User: The target is the ribosomal silencing factor RsfS from Candidatus Finniella inopinata.

Target sequence: MVTLSPPELIELITEILDDRKALDIVILDLKDRGAIVDYMIIASATSGRQVGALADTLSQSLKQRGILPVVEGMAQADWVLVDAGDVWVHIFKPDIRLFYNLEKMWSGAQVPSDLIVA

Starting minibinder: MSLFEKLDEDNYSVYRANRLDRILDAIASKMPEEEAKELKESIGKLIDFFIETKSERFYQTIEQIFNYKEQELQ

This is the structural model for those sequences.
Amino acid sequence: MVTLSPPELIELITEILDDRKALDIVILDLKDRGAIVDYMIIASATSGRQVGALADTLSQSLKQRGILPVVEGMAQADWVLVDAGDVWVHIFKPDIRLFYNLEKMWSGAQVPSDLIVA
Amino acid sequence: MSLFEKLDEDNYSVYRANRLDRILDAIASKMPEEEAKELKESIGKLIDFFIETKSERFYQTIEQIFNYKEQELQ
Repeated sequence: MVTLSPPELIELITEILDDRKALDIVILDLKDRGAIVDYMIIASATSGRQVGALADTLSQSLKQRGILPVVEGMAQADWVLVDAGDVWVHIFKPDIRLFYNLEKMWSGAQVPSDLIVA
Repeated sequence: MSLFEKLDEDNYSVYRANRLDRILDAIASKMPEEEAKELKESIGKLIDFFIETKSERFYQTIEQIFNYKEQELQ
């Protein structure tokens, strides 16, 4: 099965998140840092409904490309994880303080802003 | 009281919880008190969410954050 390269997968995911009005999209490159996944994408939503909608849209788009994601956290939709294989996507309700602490702890892993759409 | 004590109550390993406590204390000791307090509050929220979801992937996310920071403290 031909799959998207990690840059292509990241671009697809970030385009969907931006198109669906997710906020503060951050890409973390975790290669060579002993992480379980190569990349994480972090984004905020304005409500639990938007968190769920973003996750559903991502899941459907990935499936159309032959990628079967694992989605966790949908019951409460405070924090949803979409596991797309080489990339895990984290979608939060707006708790900017929680978001900043994740970024701060991985600050050296952030991808330059020219890869961030929002 | 340990922030990770709730994880033990929900059948997460005492060893994993104790390890995260040690790393968190090490990280907090190297920052201003006000920042350390904010960090611990944020981690507390992550742990609460964890317990609600019972997801190993969410737990692994927190562990990866802490593993990354432990390496930086070397």

All structures and binding outcomes here come from computation, not experiment.

The first variant is F58V, in binder helix 3, where F58 rests against the target's E72, W79 and L81. Is it expected to keep, gain or lose binding?

Reply: It is likely to keep it, so the starting design remains the incumbent. Valine only grazes E72 and W79, suggesting that the phenylalanine ring contributes little here.

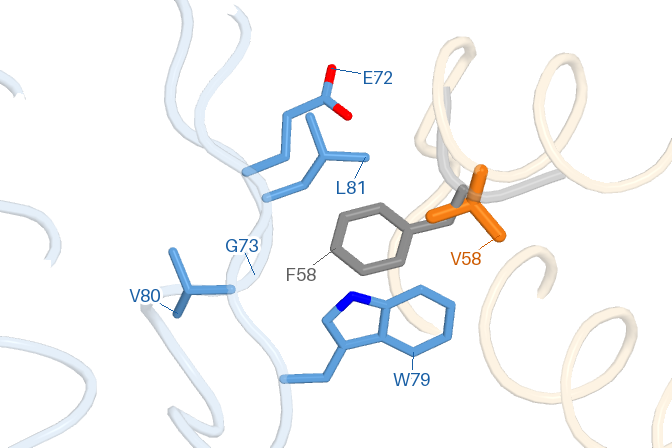
F58V near target E72, W79 and L81, with the old side chain gray, the new one orange and target residues blue. Only one of the repeated predictions is pictured each time, with dashes for its possible hydrogen bonds; the text counts only contacts that most of the models share.

User: L39, in helix 2, touches the target's M105. Is L39D an improvement or a regression?

Reply: Neither; predicted binding is on par. Aspartate keeps that contact and forms a salt bridge with target K104, perhaps offsetting the loss of a hydrophobic side chain. The incumbent stays.

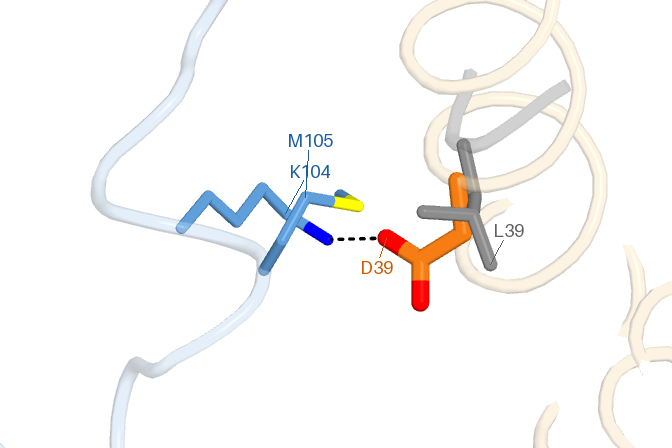
L39D beside target K104 and M105.

User: Does L39Q, replacing the same leucine against target M105, strengthen or weaken the complex?

Reply: It is predicted to do neither, and is set aside. Glutamine also reaches M105, so this design seems to tolerate polar residues here.

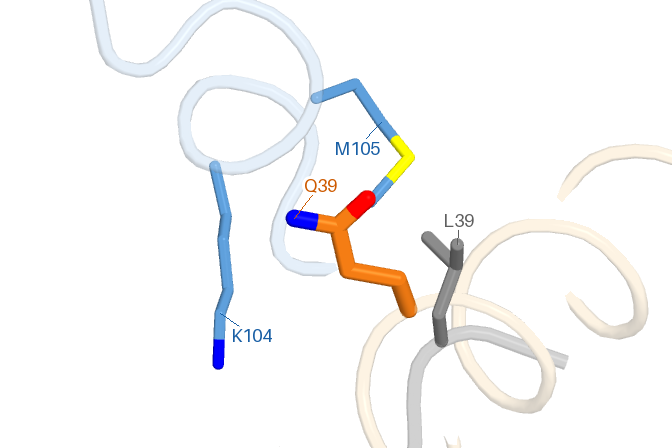
L39Q beside target K104 and M105.

User: Is binding impaired by L39H, S42Q and F49Y together? In helix 2, L39 touches target M105, S42 has no lasting contact, and F49 meets target W79.

Reply: Not at all; predicted binding is enhanced, and this becomes the incumbent. H39 loses contact, but Q42 hydrogen-bonds to the backbone of target F99 and Y100 and leans on M105. Y49 touches both W79 and Y100. Glutamine's longer reach plausibly helps, though no mutation can be credited alone.

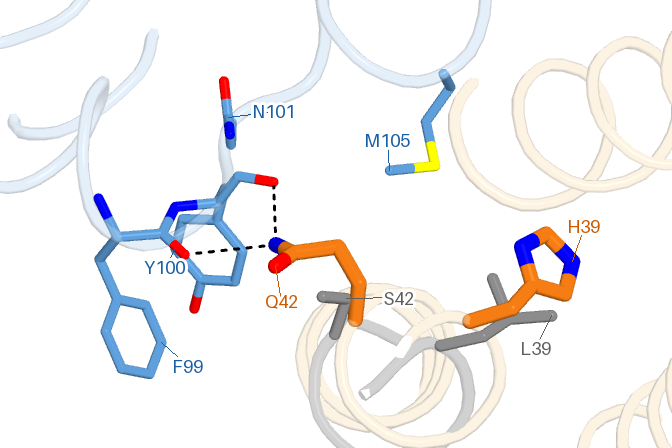
S42Q and L39H near target F99, Y100 and M105.

User: Next come Q42P, K45R and F58Y. Q42 makes those backbone bonds, K45 bonds to the target's F99 backbone and lies against F99 and Y100, and F58 now touches W79. Is binding kept, gained or lost?

Reply: Some is likely lost, so the incumbent stands. R45 preserves lysine's contacts and Y58 bonds to the W79 backbone, but P42 merely brushes Y100. Proline cannot donate hydrogen bonds and strains helices, making it the likeliest cause, though it is not isolated.

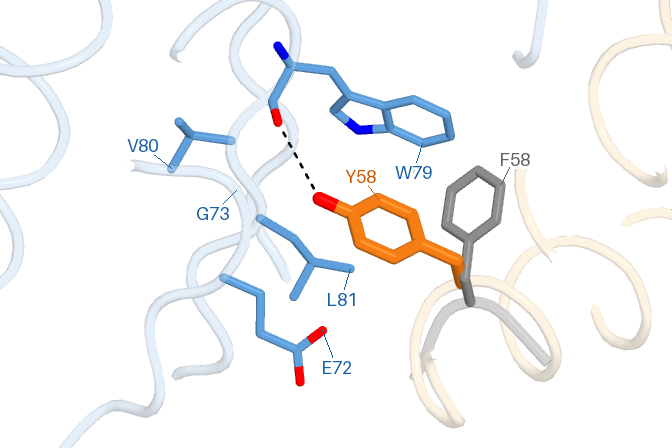
F58Y near target E72, W79 and L81.

User: L46, in helix 2, sits against target Y100 and L102. Is L46W an improvement or a regression?

Reply: A predicted regression, and it is dropped. Tryptophan adds contacts with W79 and M105 and bonds to the Y100 backbone, yet binder Q64 and N67 lose target G34. Its bulk may shift the binder's seating.

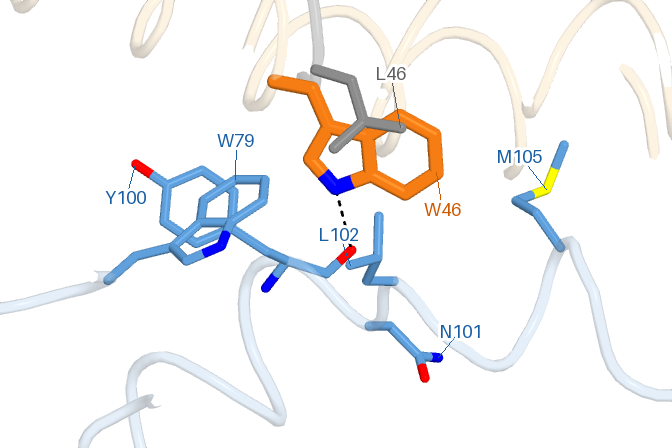
L46W among target W79, Y100, L102 and M105.

User: In helix 3, Q64 touches target G34, I36 and W106 and bonds to the V37 backbone, while Q71 skims target D32, R33 and G34. Do Q64Y and Q71S strengthen or weaken the complex?

Reply: They weaken it in the prediction, and neither is kept. Y64 lies against I36, V37, M40 and W106 without the backbone bond, and S71 has no stable contact. Either the missing bond or the shorter reach could be responsible.

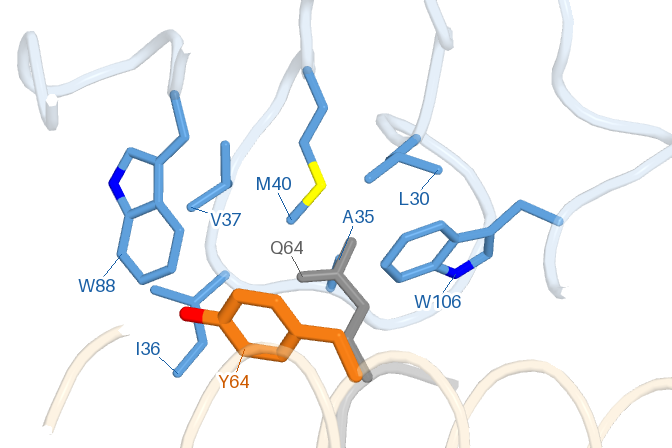
Q64Y among target I36, V37, M40 and W106.

User: Is binding impaired by E52V with F58Y? E52, in helix 2, grazes target Q76, and F58 touches target W79.

Reply: No, predicted binding is enhanced, giving a new incumbent. V52 settles against Q76. Y58 contacts E72, G73, W79 and L81 and hydrogen-bonds to the backbone of E72, W79 and L81. Its hydroxyl plausibly anchors the ring, although F58Y also appears in an earlier losing variant and is never tried alone.

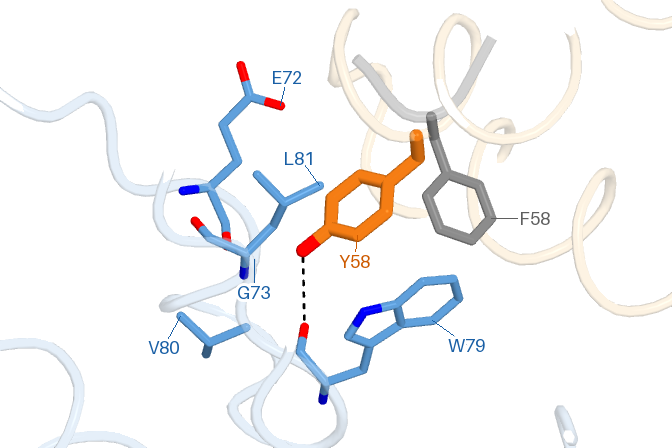
F58Y beside target E72, G73, W79 and L81.

User: S55, in the loop between helices 2 and 3, touches target E72. Should S55E keep, gain or lose binding?

Reply: It is likely to lose a great deal, and is discarded. The variant cannot be placed reliably on the target, so its contacts are unknown. A larger, negative side chain beside E72 may bring crowding and repulsion.

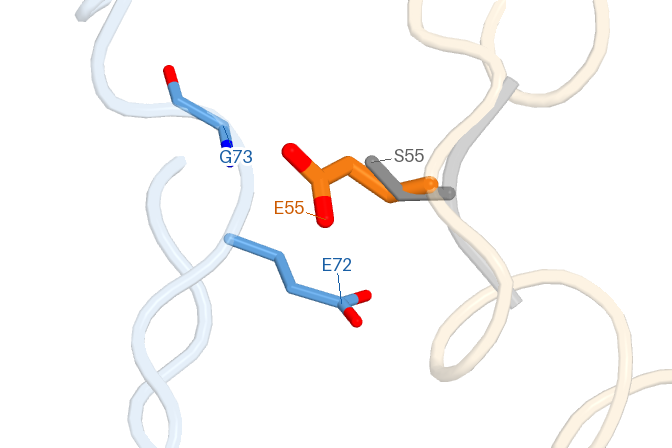
S55E overlaid on the earlier design's pose, near target E72 and G73.

User: K45 bonds to the target's F99 backbone and lies along F99 and Y100. Is K45I an improvement or a regression?

Reply: A large predicted regression, so lysine stays. Isoleucine still touches both aromatic residues but has no side-chain donor for the backbone bond. That bond probably matters, as may lysine's positive charge.

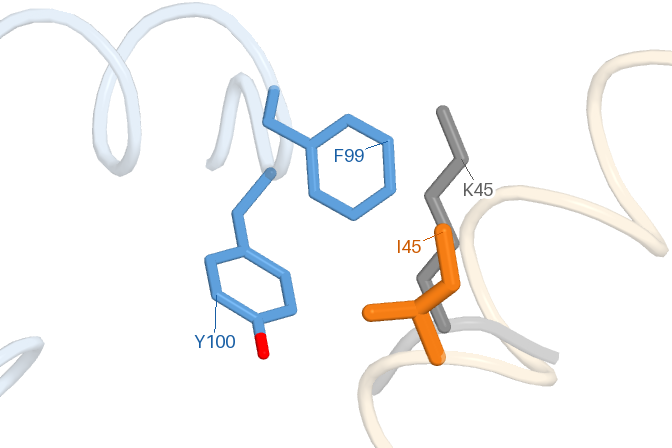
K45I beside target F99 and Y100.

User: Q71 now rests against target R33. Does Q71M strengthen or weaken the complex?

Reply: It is predicted to strengthen it, and becomes the incumbent. Methionine also touches R33, and may suit the hydrocarbon part of that arginine better. Binder Y68 meanwhile gains a bond to the target's S107 backbone and loses contact with M105.

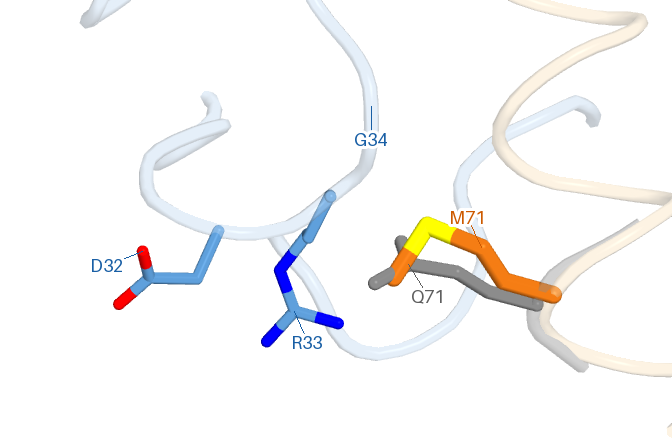
Q71M near target D32, R33 and G34.

User: Is binding impaired by L46V, T53H and Y58V? L46 touches target W79 and Y100, T53 in helix 2 brushes Q76, and Y58 bonds to the backbone around E72, W79 and L81.

Reply: No, it is predicted to be preserved, and the incumbent stays. V46 touches L102 instead, H53 meets Q76, and V58 retains only W79. Several backbone bonds vanish, but binder S55 bonds to target E72, I43 reaches M105 and T61 reaches W106. These gains may compensate, so tyrosine at 58 does not look indispensable.

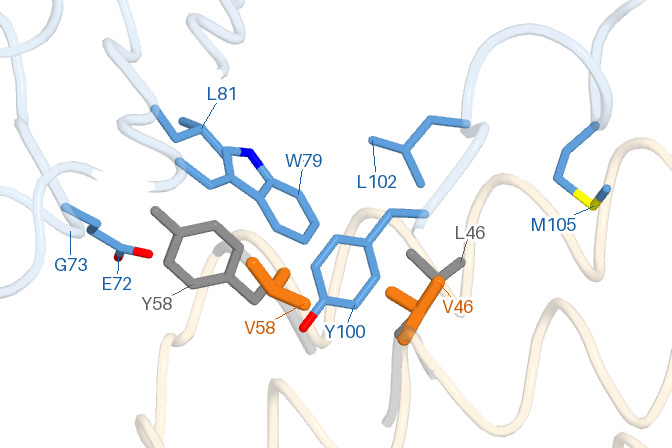
Y58V and L46V near target E72, W79, L81, Y100 and L102.

User: H39 has no lasting target contact. Is H39L, restoring the original residue, expected to keep, gain or lose binding?

Reply: It is likely to gain binding, and is carried forward. Leucine only grazes target M105, which hardly explains the result. It does suggest that the earlier triple mutation owes its gain to Q42, Y49 or both.

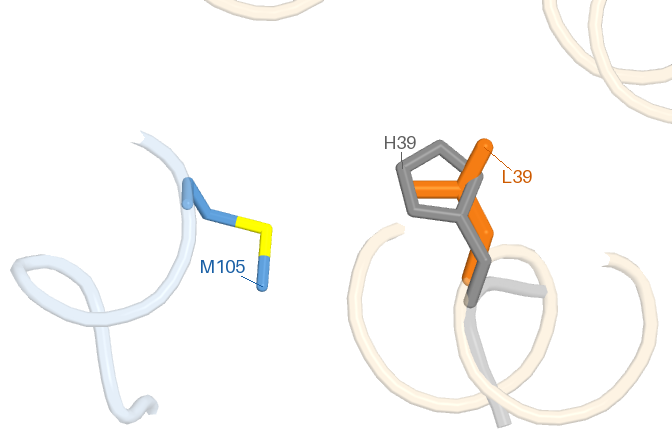
H39L beside target M105.

User: Y59, in helix 3, makes no stable contact with the target. Is Y59F an improvement or a regression?

Reply: A predicted regression, so tyrosine stays. Phenylalanine makes no stable contact either, and the interface offers no clear explanation. The hydroxyl might support the binder's own structure.

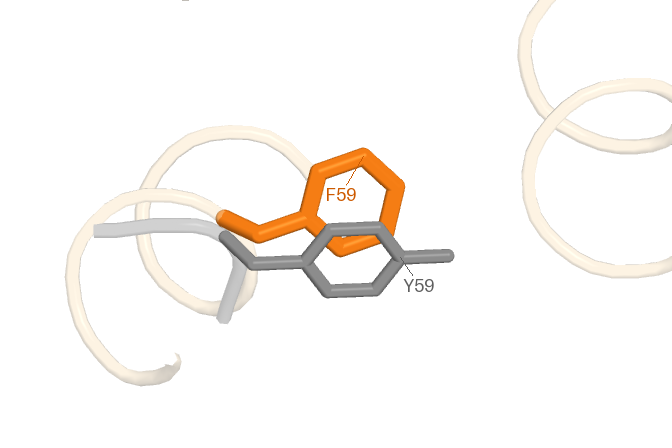
Y59F, with no target residue close enough to be drawn.

User: N11, in helix 1, also lacks target contacts. Does N11E strengthen or weaken the complex?

Reply: Neither, by prediction, and the incumbent is unchanged. Glutamate likewise stays clear of the target, which probably explains why its charge is tolerated.

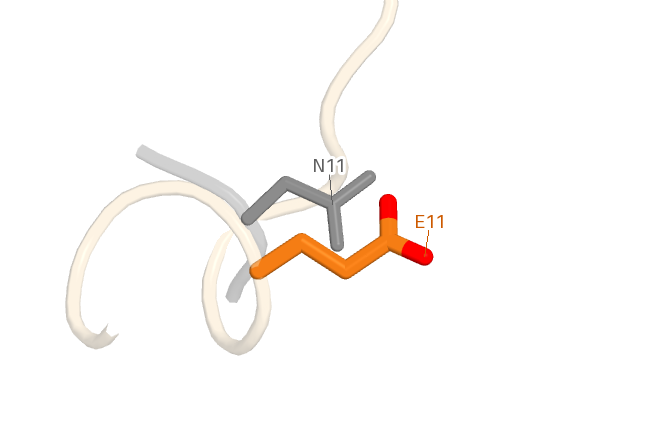
N11E, with no target residue nearby.

User: Is binding impaired by L46V with V52A? L46 touches target W79 and Y100, and V52 rests against Q76.

Reply: Yes, predicted binding is impaired, and both are dropped. V46 keeps W79 but loses Y100, and A52 hardly reaches Q76, while binder E38 gains a salt bridge to target K104. Shrinking both side chains probably loosens the fit, but L46V also occurs in a neutral variant and cannot be blamed alone.

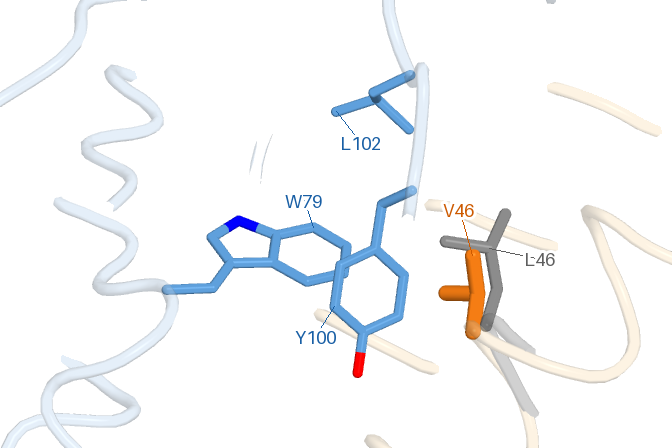
L46V near target W79, Y100 and L102.

User: Which design is best overall, and what does this target want?

Reply: The best carries S42Q, F49Y, E52V, F58Y and Q71M, with L39 restored. It is predicted to bind far better than the start, with a confidently modelled interface.

Final sequence: MSLFEKLDEDNYSVYRANRLDRILDAIASKMPEEEAKELKEQIGKLIDYFIVTKSERYYQTIEQIFNYKEMELQ

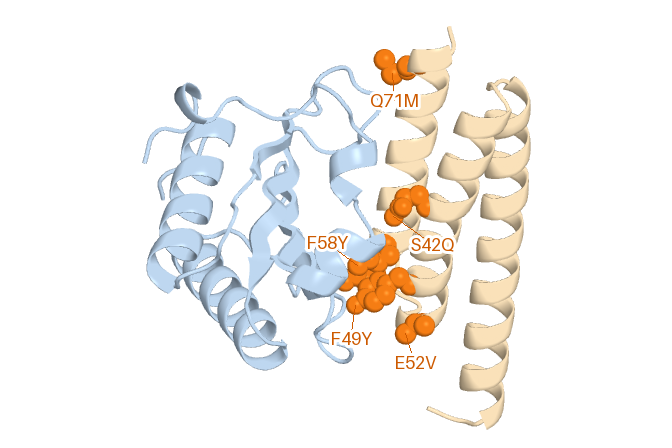
The final complex, with the target pale blue, the binder pale orange and side chains that differ from the start as orange spheres.

The predictions favor side chains that lie against the target while hydrogen-bonding to its backbone. In binder helix 2, these are Q42 and K45 at target F99 and Y100, and Y49 at W79. Medium-sized hydrophobic residues suit positions 46 and 52, with leucine against W79 and Y100 and valine against Q76.

In helix 3, Y58 bonds to the target backbone around E72, W79 and L81, though valine can be tolerated. Q64 and N67 bond to the target's G34 to I36 loop, and methionine is favored at 71, against R33. Binder R57 forms salt bridges with target E72 and D83, while I65 and Y68 cover W106, but these positions are never varied.

The predictions argue most strongly against glutamate at 55 and isoleucine at 45, and also against tryptophan at 46 and phenylalanine at 59. Proline at 42, tyrosine at 64, serine at 71 and alanine at 52 are suspect, but appear only in combinations. Extra contacts alone do not ensure better predicted binding.